# Mutating a minibinder against a response regulator receiver protein

The target was a response regulator receiver protein from Rubinisphaera, possibly just one domain of it.

Target sequence: MARILIVDDEPIYRRCLEHALSRHGYEVDLADAPASAVESVLRSNPDLMICDWCLGAGVTGLDVRNALADVSLKSIAITGMTDLSLLEQASDAFDSLLFKPFTIEQLLKLVDSMLAEGSNKIADNVIVESTGTTE

The starting design was a helical minibinder of 83 residues: MSSEELERDLLELIIDLLKDAKDPEEAVRIFKAYISFYGDGPYYKQFIEFVSEDHPEVRPILKSIEKYLDEEEYKLLKKYLNQ

Structure prediction before any mutation:
Amino acid sequence: MARILIVDDEPIYRRCLEHALSRHGYEVDLADAPASAVESVLRSNPDLMICDWCLGAGVTGLDVRNALADVSLKSIAITGMTDLSLLEQASDAFDSLLFKPFTIEQLLKLVDSMLAEGSNKIADNVIVESTGTTE
Amino acid sequence: MSSEELERDLLELIIDLLKDAKDPEEAVRIFKAYISFYGDGPYYKQFIEFVSEDHPEVRPILKSIEKYLDEEEYKLLKKYLNQ
């Protein structure tokens, strides 16, 4: 079962996201700031992080991503911004962006898609010798 | 669950949170969380229909937060309450 970290400084929004994702079948951890996000990653090694870009008091998703710079972790930034330079920062720091407003369907489709990308297919099969020509 | 079932489930969560809100500041945060998902789109009609038909007791709560909303949030709330 995949595990998702949600980073958002608004308690109600975190609860709404947690509700939707857990009801869809994911395990969910919550954080509200860069430090708590790092603690959660170290504790549970989530498969995906969803991070609101604006975390209050001048803190952004970039601060979270920088605190996790050495961690290979699929990530989505949630943003309502239209400033091209800020969007470019978010796009550079995160694997995907999800723009507010969005539906639960849009959220779940993106999450399902990103978690499927990292799946290893079992490619090792019984080896059968072949006399065919391959190119 | 289907995405339609999850959206209805989220609406019920929002309604329960609004009914249990301790003060208008908490109710404002709950309302803002809801509009983050839906903006000014067709899903607002779903919210108003749900409140009007199943949860009319929520309308006084929504009315009580009007003075704490910014201009755009207020317009959205009035659009839905005036149905």
């Amino acid at each position: 079962m995949a595990r998702i970290l949600i980073v958002d400084d608004e308690p109600i929004y975190r609860r709404c996201l947690e509700h939707a994702l857990s009801r869809h079948g994911y395990e969910v951890d919550l954080a509200d700031a860069p430090a708590s996000a790092v603690e959660s990653v170290l504790r549970s090694n989530p498969d995906l992080m969803i991070c609101d870009w604006c975390l209050g008091a001048g803190v952004t998703g970039l601060d979270v991503r920088n605190a996790l710079a050495d961690v290979s972790l699929k990530s989505i930034a949630i943003t309502g911004m239209t400033d091209l330079s800020l969007l470019e920062q978010a796009s550079d720091a995160f694997d995907s962006l999800l723009f507010k407003p969005f539906t639960i369907e849009q959220l779940l489709k993106l999450v399902d898609s990103m978690l499927a990308e990292g799946s290893n297919k079992i490619a090792d099969n019984v080896i059968v010798e072949s006399t065919g020509t391959t190119e | 669950m289907s995405s339609e079932e999850l959206e209805r489930d989220l609406l019920e969560l929002i309604i329960d949170l609004l009914k249990d809100a301790k003060d208008p500041e908490e109710a404002v945060r709950i309302f803002k969380a809801y509009i983050s998902f839906y903006g000014d789109g067709p899903y607002y009609k779903q919210f108003i229909e749900f409140v009007s038909e199943d949860h009319p007791e929520v309308r006084p709560i929504l009315k009580s937060i009007e003075k704490y909303l910014d201009e755009e949030e207020y317009k959205l709330l009035k659009k839905y309450l005036n149905q």

The site on the target combined a helical stretch, including Ile12, Tyr13, Cys16, His19 and Arg23, with the loop from Lys100 to Thr103 and the following helix, which carried Ile104, Glu105 and Leu108.

Every structure and binding effect described here was predicted by computation, not measured. Each variant was made from the best design so far, called the parent, and compared with it. The starting design had no reliable pose on the target.

## 1. D9L

With D9L, the binder likely ranked below the parent. The mutation replaced a carboxylate in helix 1 with a hydrophobic side chain. Neither design could be placed reliably, so contacts could not explain the loss, and Asp9 stayed.

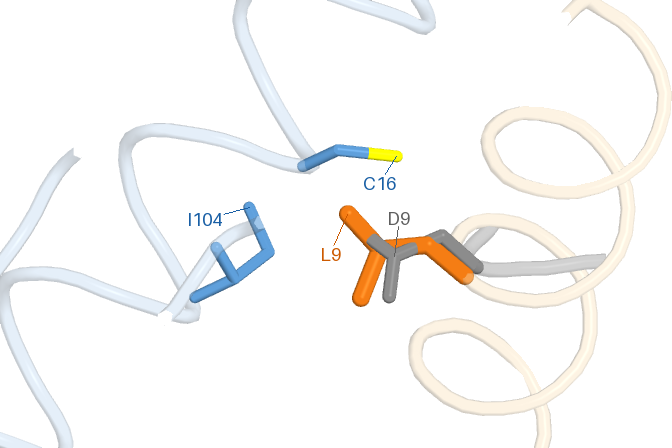
D9L near target Cys16 and Ile104, with the old binder laid onto the new pose, the old side chain gray, the new one orange and target residues blue. Here and below, any dashes link polar atoms that lie close in one sampled model; some don't hold up in repeat predictions, and the text doesn't count them.

## 2. L6K, V28A and R29G

The variant carrying L6K, V28A and R29G was predicted to bind more weakly than the parent and was dropped. It added a charge to helix 1 and shortened two side chains in helix 2. The pose remained uncertain, and the three effects could not be separated.

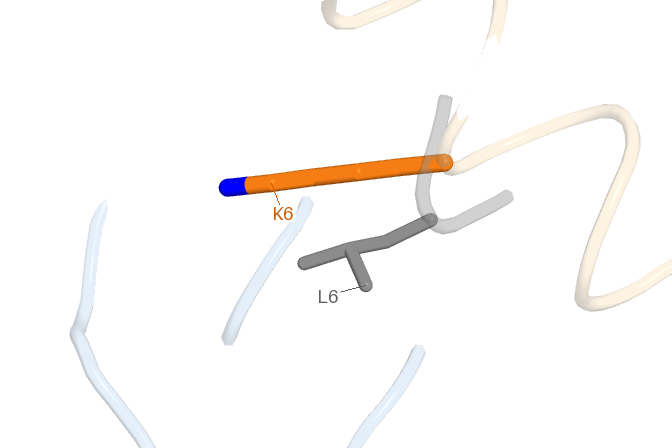
L6K, with the old binder laid onto the new pose and no target residue close enough to draw.

## 3. R29G

With R29G alone in place, the binder underperformed the parent in the prediction, so Arg29 was retained. There was still no dependable pose. Glycine both removes the charge and tends to destabilize helices, and either could have mattered in helix 2.

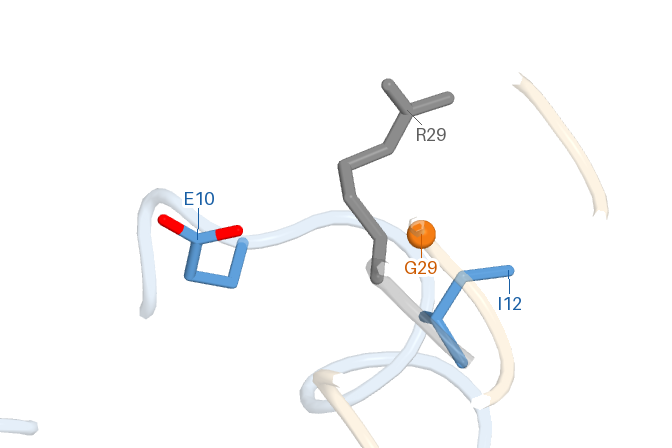
R29G with target Glu10 and Ile12.

## 4. A33L

Against the parent, A33L likely lost on binding and was set aside. Leucine added hydrophobic bulk to helix 2, but without a trustworthy pose the cause was unclear.

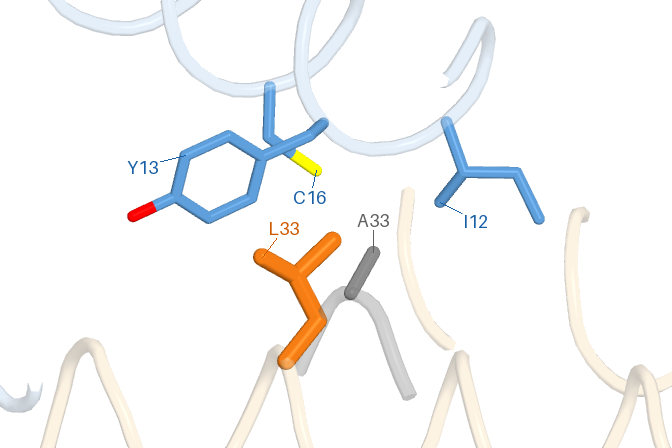
A33L with target Ile12, Tyr13 and Cys16.

## 5. D9N and A33G

With D9N and A33G, predicted engagement of the target waned, and neither was kept. Asparagine removed a charge from helix 1, while glycine may have loosened helix 2. The pose was again too uncertain to interpret.

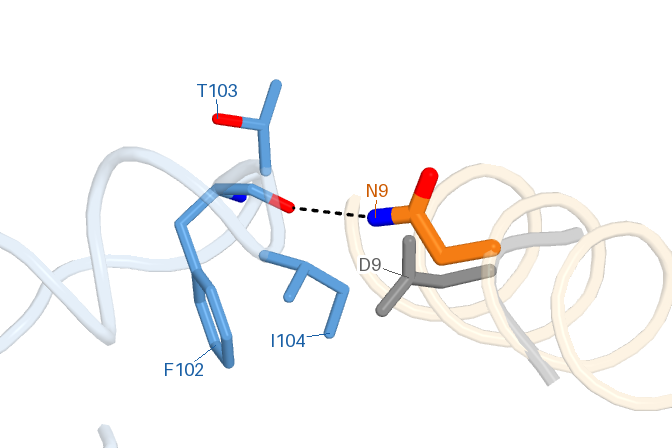
D9N near target Phe102, Thr103 and Ile104, with the old binder laid onto the new pose.

## 6. M1V

With M1V, the binder likely ranked alongside the parent. Exchanging one hydrophobic residue for another in the N-terminal loop left the pose unresolved, and the starting design remained the parent.

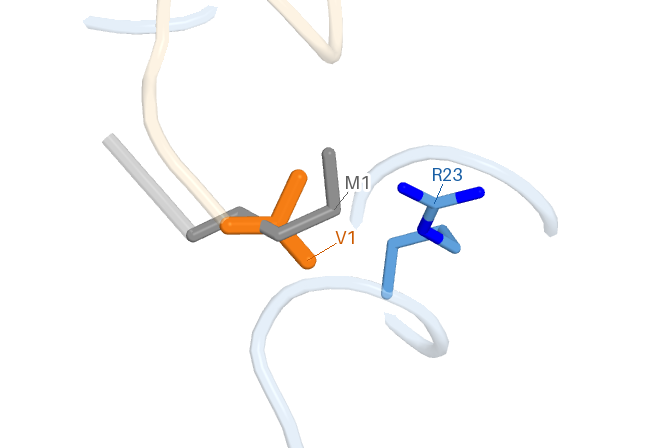
M1V with target Arg23.

## 7. K32R

The K32R variant was predicted to bind more strongly than the parent and replaced it. A reliable pose now emerged, although Arg32, in helix 2, made no consistent contact with the target. Arginine keeps lysine's charge and offers more hydrogen-bond donors, so it may have acted within the binder.

In this pose, binder helix 1 lay against target Cys16, His19, Arg23 and Ile104, while helix 2 reached target Tyr13 and Phe102.

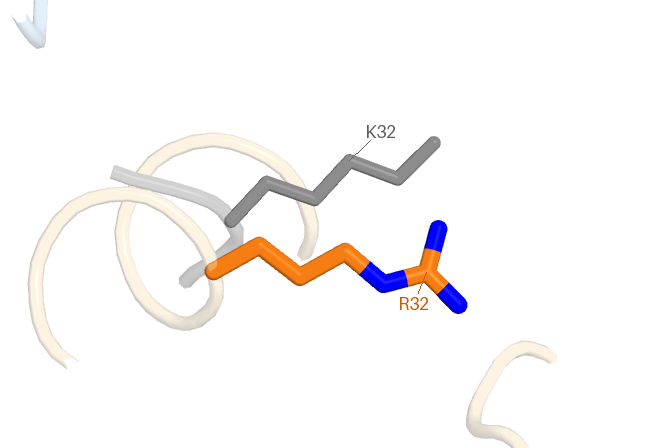
K32R, with no target residue close enough to draw.

## 8. L6N and D9F

With L6N and D9F in place, the binder fell far short of the parent in predicted binding, and both were discarded. In the parent, Leu6 rested against target Arg23 and Ile104, while Asp9 touched target His19 and formed a salt bridge with Arg23. The variant could no longer be placed reliably.

Asparagine is a short, polar partner for an isoleucine, and phenylalanine cannot form a salt bridge. Either change could have undermined the seating of helix 1.

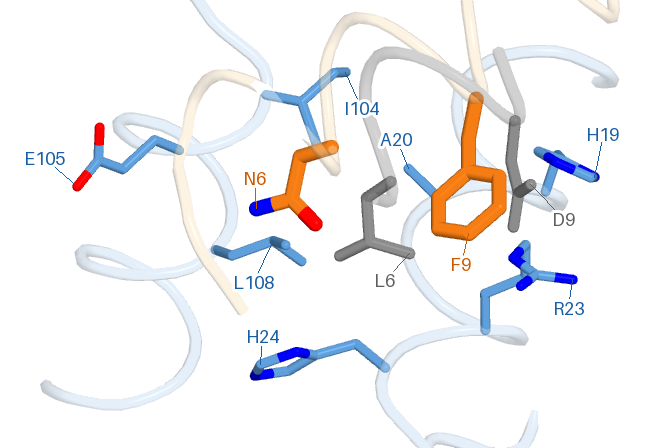
L6N and D9F with target His19, Ala20, Arg23, His24, Ile104, Glu105 and Leu108.

## 9. R29L, S36G and Y38F

Against the parent, the combination of R29L, S36G and Y38F likely lost on binding and was not kept. All three lay in helix 2. The parent's Arg29 had grazed target Glu10 and Ile12, and its Tyr38 had grazed Pro101 and Phe102. Binder Ser36 was more involved, lying against target Tyr13 and sharing a backbone-to-backbone hydrogen bond with Phe102.

The variant's pose was uncertain. Glycine can still make such a bond, but its flexibility may have unsettled the geometry. Losing the positive charge near target Glu10 was another possible cause.

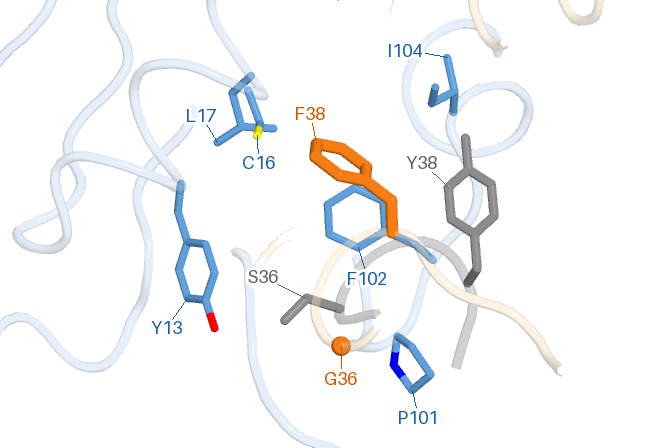
S36G and Y38F with target Tyr13, Cys16, Leu17, Pro101, Phe102 and Ile104.

## 10. E7Q and Y38E

With E7Q and Y38E, modelled engagement of the target intensified, and both were carried forward. In helix 1, Glu7 had sat against target Ile104, which Gln7 only brushed. In helix 2, Glu38 stayed at the fringe of target Pro101 and Phe102, as the tyrosine had.

Elsewhere, binder Ala33 settled against target Tyr13. Helix 2 may have seated better, or removing a negative charge near target Glu105 may have helped, but neither mutation was tested alone.

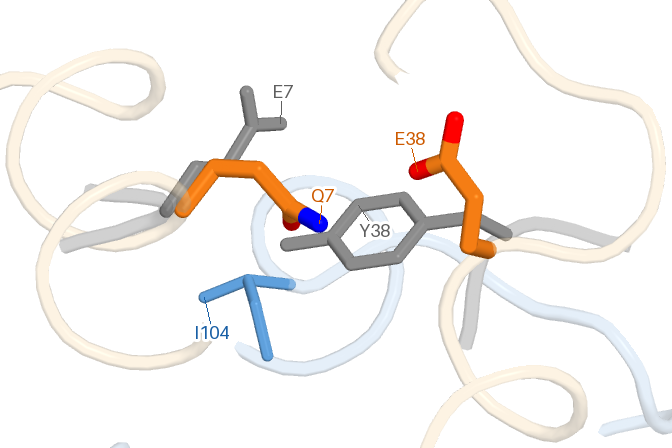
E7Q and Y38E with target Ile104.

## 11. L13F

With L13F, the binder likely ranked above the parent, and it became the new parent. Leu13, in helix 1, had contacted target Cys16 and His19. Phe13 kept those partners and also reached Arg15, suggesting that the broad ring covered this face of the target helix more fully. Binder Ser3 also gained a hydrogen bond to target Glu105, while binder Met1 lost contact with target Arg23.

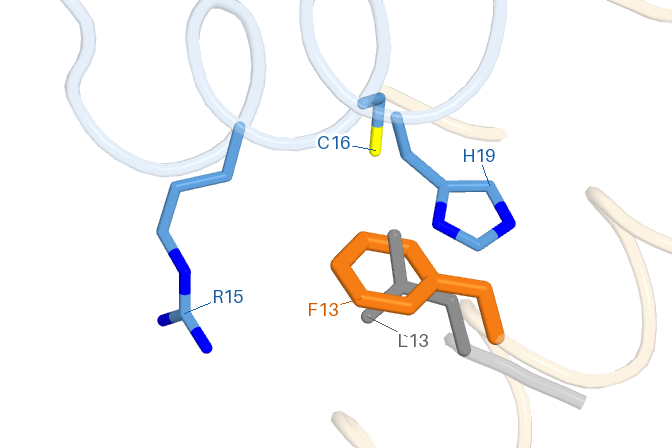
L13F with target Arg15, Cys16 and His19.

## 12. S3A, L6K and F50A

The variant carrying S3A, L6K and F50A was predicted to bind far more strongly than the parent, and all three were kept. In helix 1, Ala3 lay against target Glu105 in place of serine's hydrogen bond. Lys6 preserved leucine's contacts with target Ile104 and Leu108 and added a salt bridge to Glu105. Position 50, in helix 3, had no lasting target contact before or after.

Elsewhere, binder Gln7 met target Thr103 and binder Arg29 met target Ile12, while binder Asp9 stopped packing against target His19.

Lysine plausibly suited this spot because its methylene chain can cover hydrophobic residues while its tip reaches a carboxylate. It could not be given sole credit, however. L6K had also appeared in the unsuccessful variant 2, on a different parent and alongside R29G, which was unfavorable by itself.

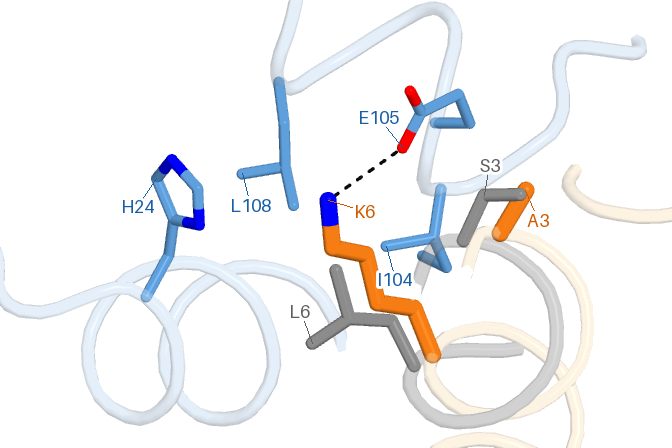
L6K and S3A with target His24, Ile104, Glu105 and Leu108.

## 13. Q7E and E57S

With Q7E and E57S in place, the binder was predicted to underperform the parent, which was retained. Like Gln7, Glu7 contacted target Thr103 and hydrogen-bonded to the backbone of Ile104, and it added packing against Ile104. Position 57, in helix 4, had no steady target partner in either form.

The contacts did not explain the loss. Repulsion from target Glu105 would fit both this result and variant 10, although each included a second mutation.

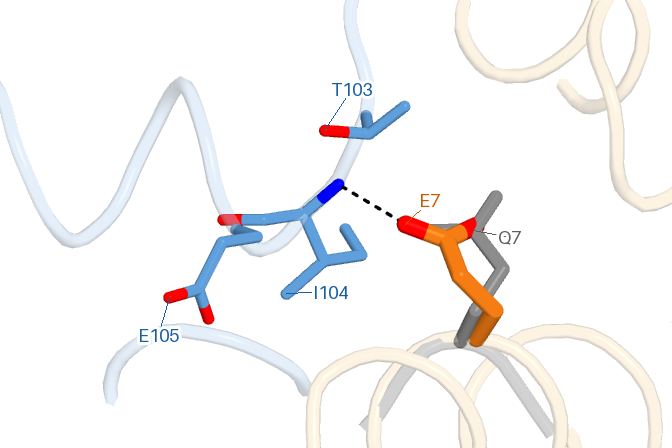
Q7E with target Thr103, Ile104 and Glu105.

## 14. A27T, Q46M and N82L

Against the parent, the combination of A27T, Q46M and N82L likely tied on binding and was not adopted. These positions, in helix 2, helix 3 and the C-terminal loop, made no persistent target contact before or after. Packing of binder Lys6, Gln7 and Arg29 against target Ile104, Thr103 and Ile12, respectively, was lost, so individual contacts could disappear without an evident change in rank.

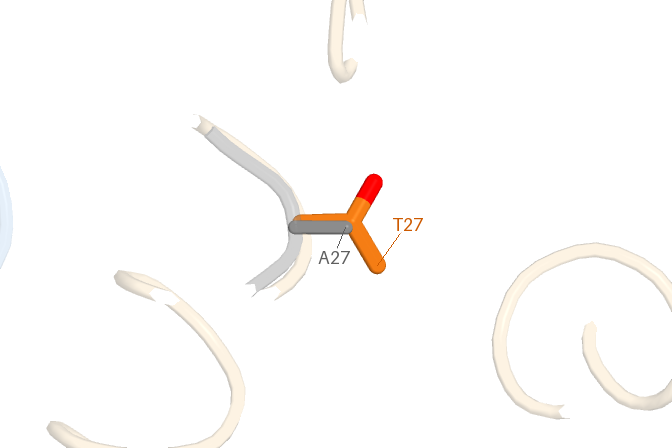
A27T, with no target residue close enough to draw.

## 15. D20E and I48A

With D20E and I48A, predicted engagement of the target intensified, and the variant became the parent. Neither position 20, in helix 1, nor position 48, in helix 3, consistently touched the target in either design, so the contacts offered no explanation. Glutamate and alanine favor helices more than the residues they replaced, which made an effect on the binder's fold one possibility.

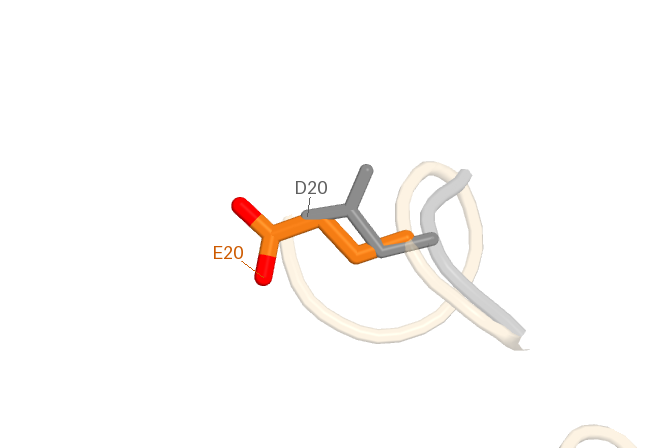
D20E, with no target residue close enough to draw.

## 16. G39L

With G39L, the binder likely ranked far below the parent, and Gly39 stayed. This loop glycine had only skimmed target Pro101, whereas leucine pressed against it, and binder Ile14 gained contact with target Cys16. The added packing did not account for the loss. Glycine can adopt backbone angles that are costly for leucine, so the mutation may have strained the turn after helix 2.

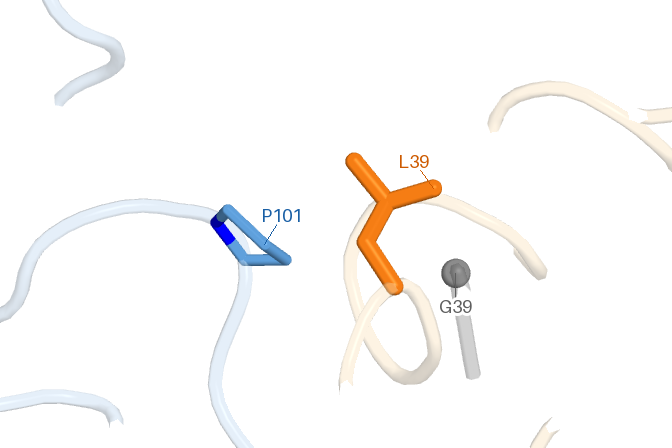
G39L with target Pro101.

## The final design

Variant 15 was the best overall and ranked far above the start in predicted binding, with a confidently modelled interface. It carried S3A, L6K, E7Q, L13F, D20E, K32R, Y38E, I48A and F50A.

Final sequence: MSAEEKQRDLLEFIIDLLKEAKDPEEAVRIFRAYISFEGDGPYYKQFAEAVSEDHPEVRPILKSIEKYLDEEEYKLLKKYLNQ

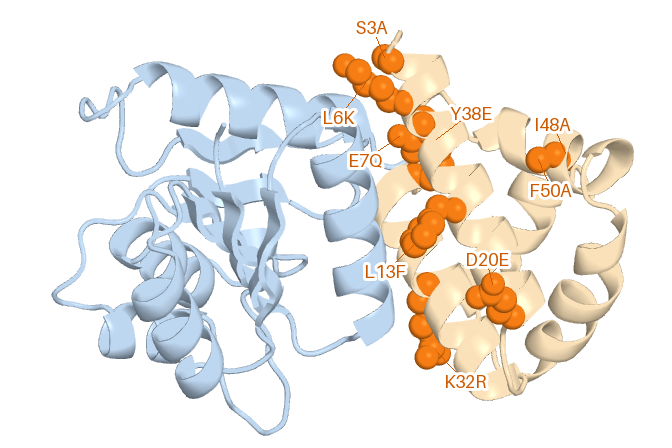
The final complex, with the target pale blue, the binder pale orange and side chains that differ from the start shown as orange spheres.

## What this target wants from a binder

Along binder helix 1, the predictions favored a hydrophobic center with polar edges. Leu10 covered target Cys16 and Ile104, and an aromatic ring at position 13 spanned target Arg15, Cys16 and His19. Beside a small Ala3, Lys6 lay across target Ile104 and Leu108 and paired with Glu105. A neutral Gln7 hydrogen-bonded to the target backbone at Ile104, and an acidic Asp9 engaged target His19 and Arg23.

Along helix 2, the favored design paired Arg29 with target Glu10, set Ile30 against target Ile12, and joined the backbone of a small Ser36 to that of target Phe102. Binder Phe37 covered the hydrophobic patch of target Tyr13, Cys16, Leu17, Phe102 and Ile104, and Tyr43 in the next loop met target Thr103. Binder Leu10, Ile30, Phe37 and Tyr43 were never mutated, so their importance rested on the model alone.

The predictions disfavored leucine at binder positions 9, 33 and especially 39, as well as glycine at 29. Every variant that gave up Asp9 or Arg29, or put glycine into helix 2, fared worse, though often with other mutations present. They also favored some changes with no steady target contact, such as K32R, so added contact alone was a poor guide to a better design.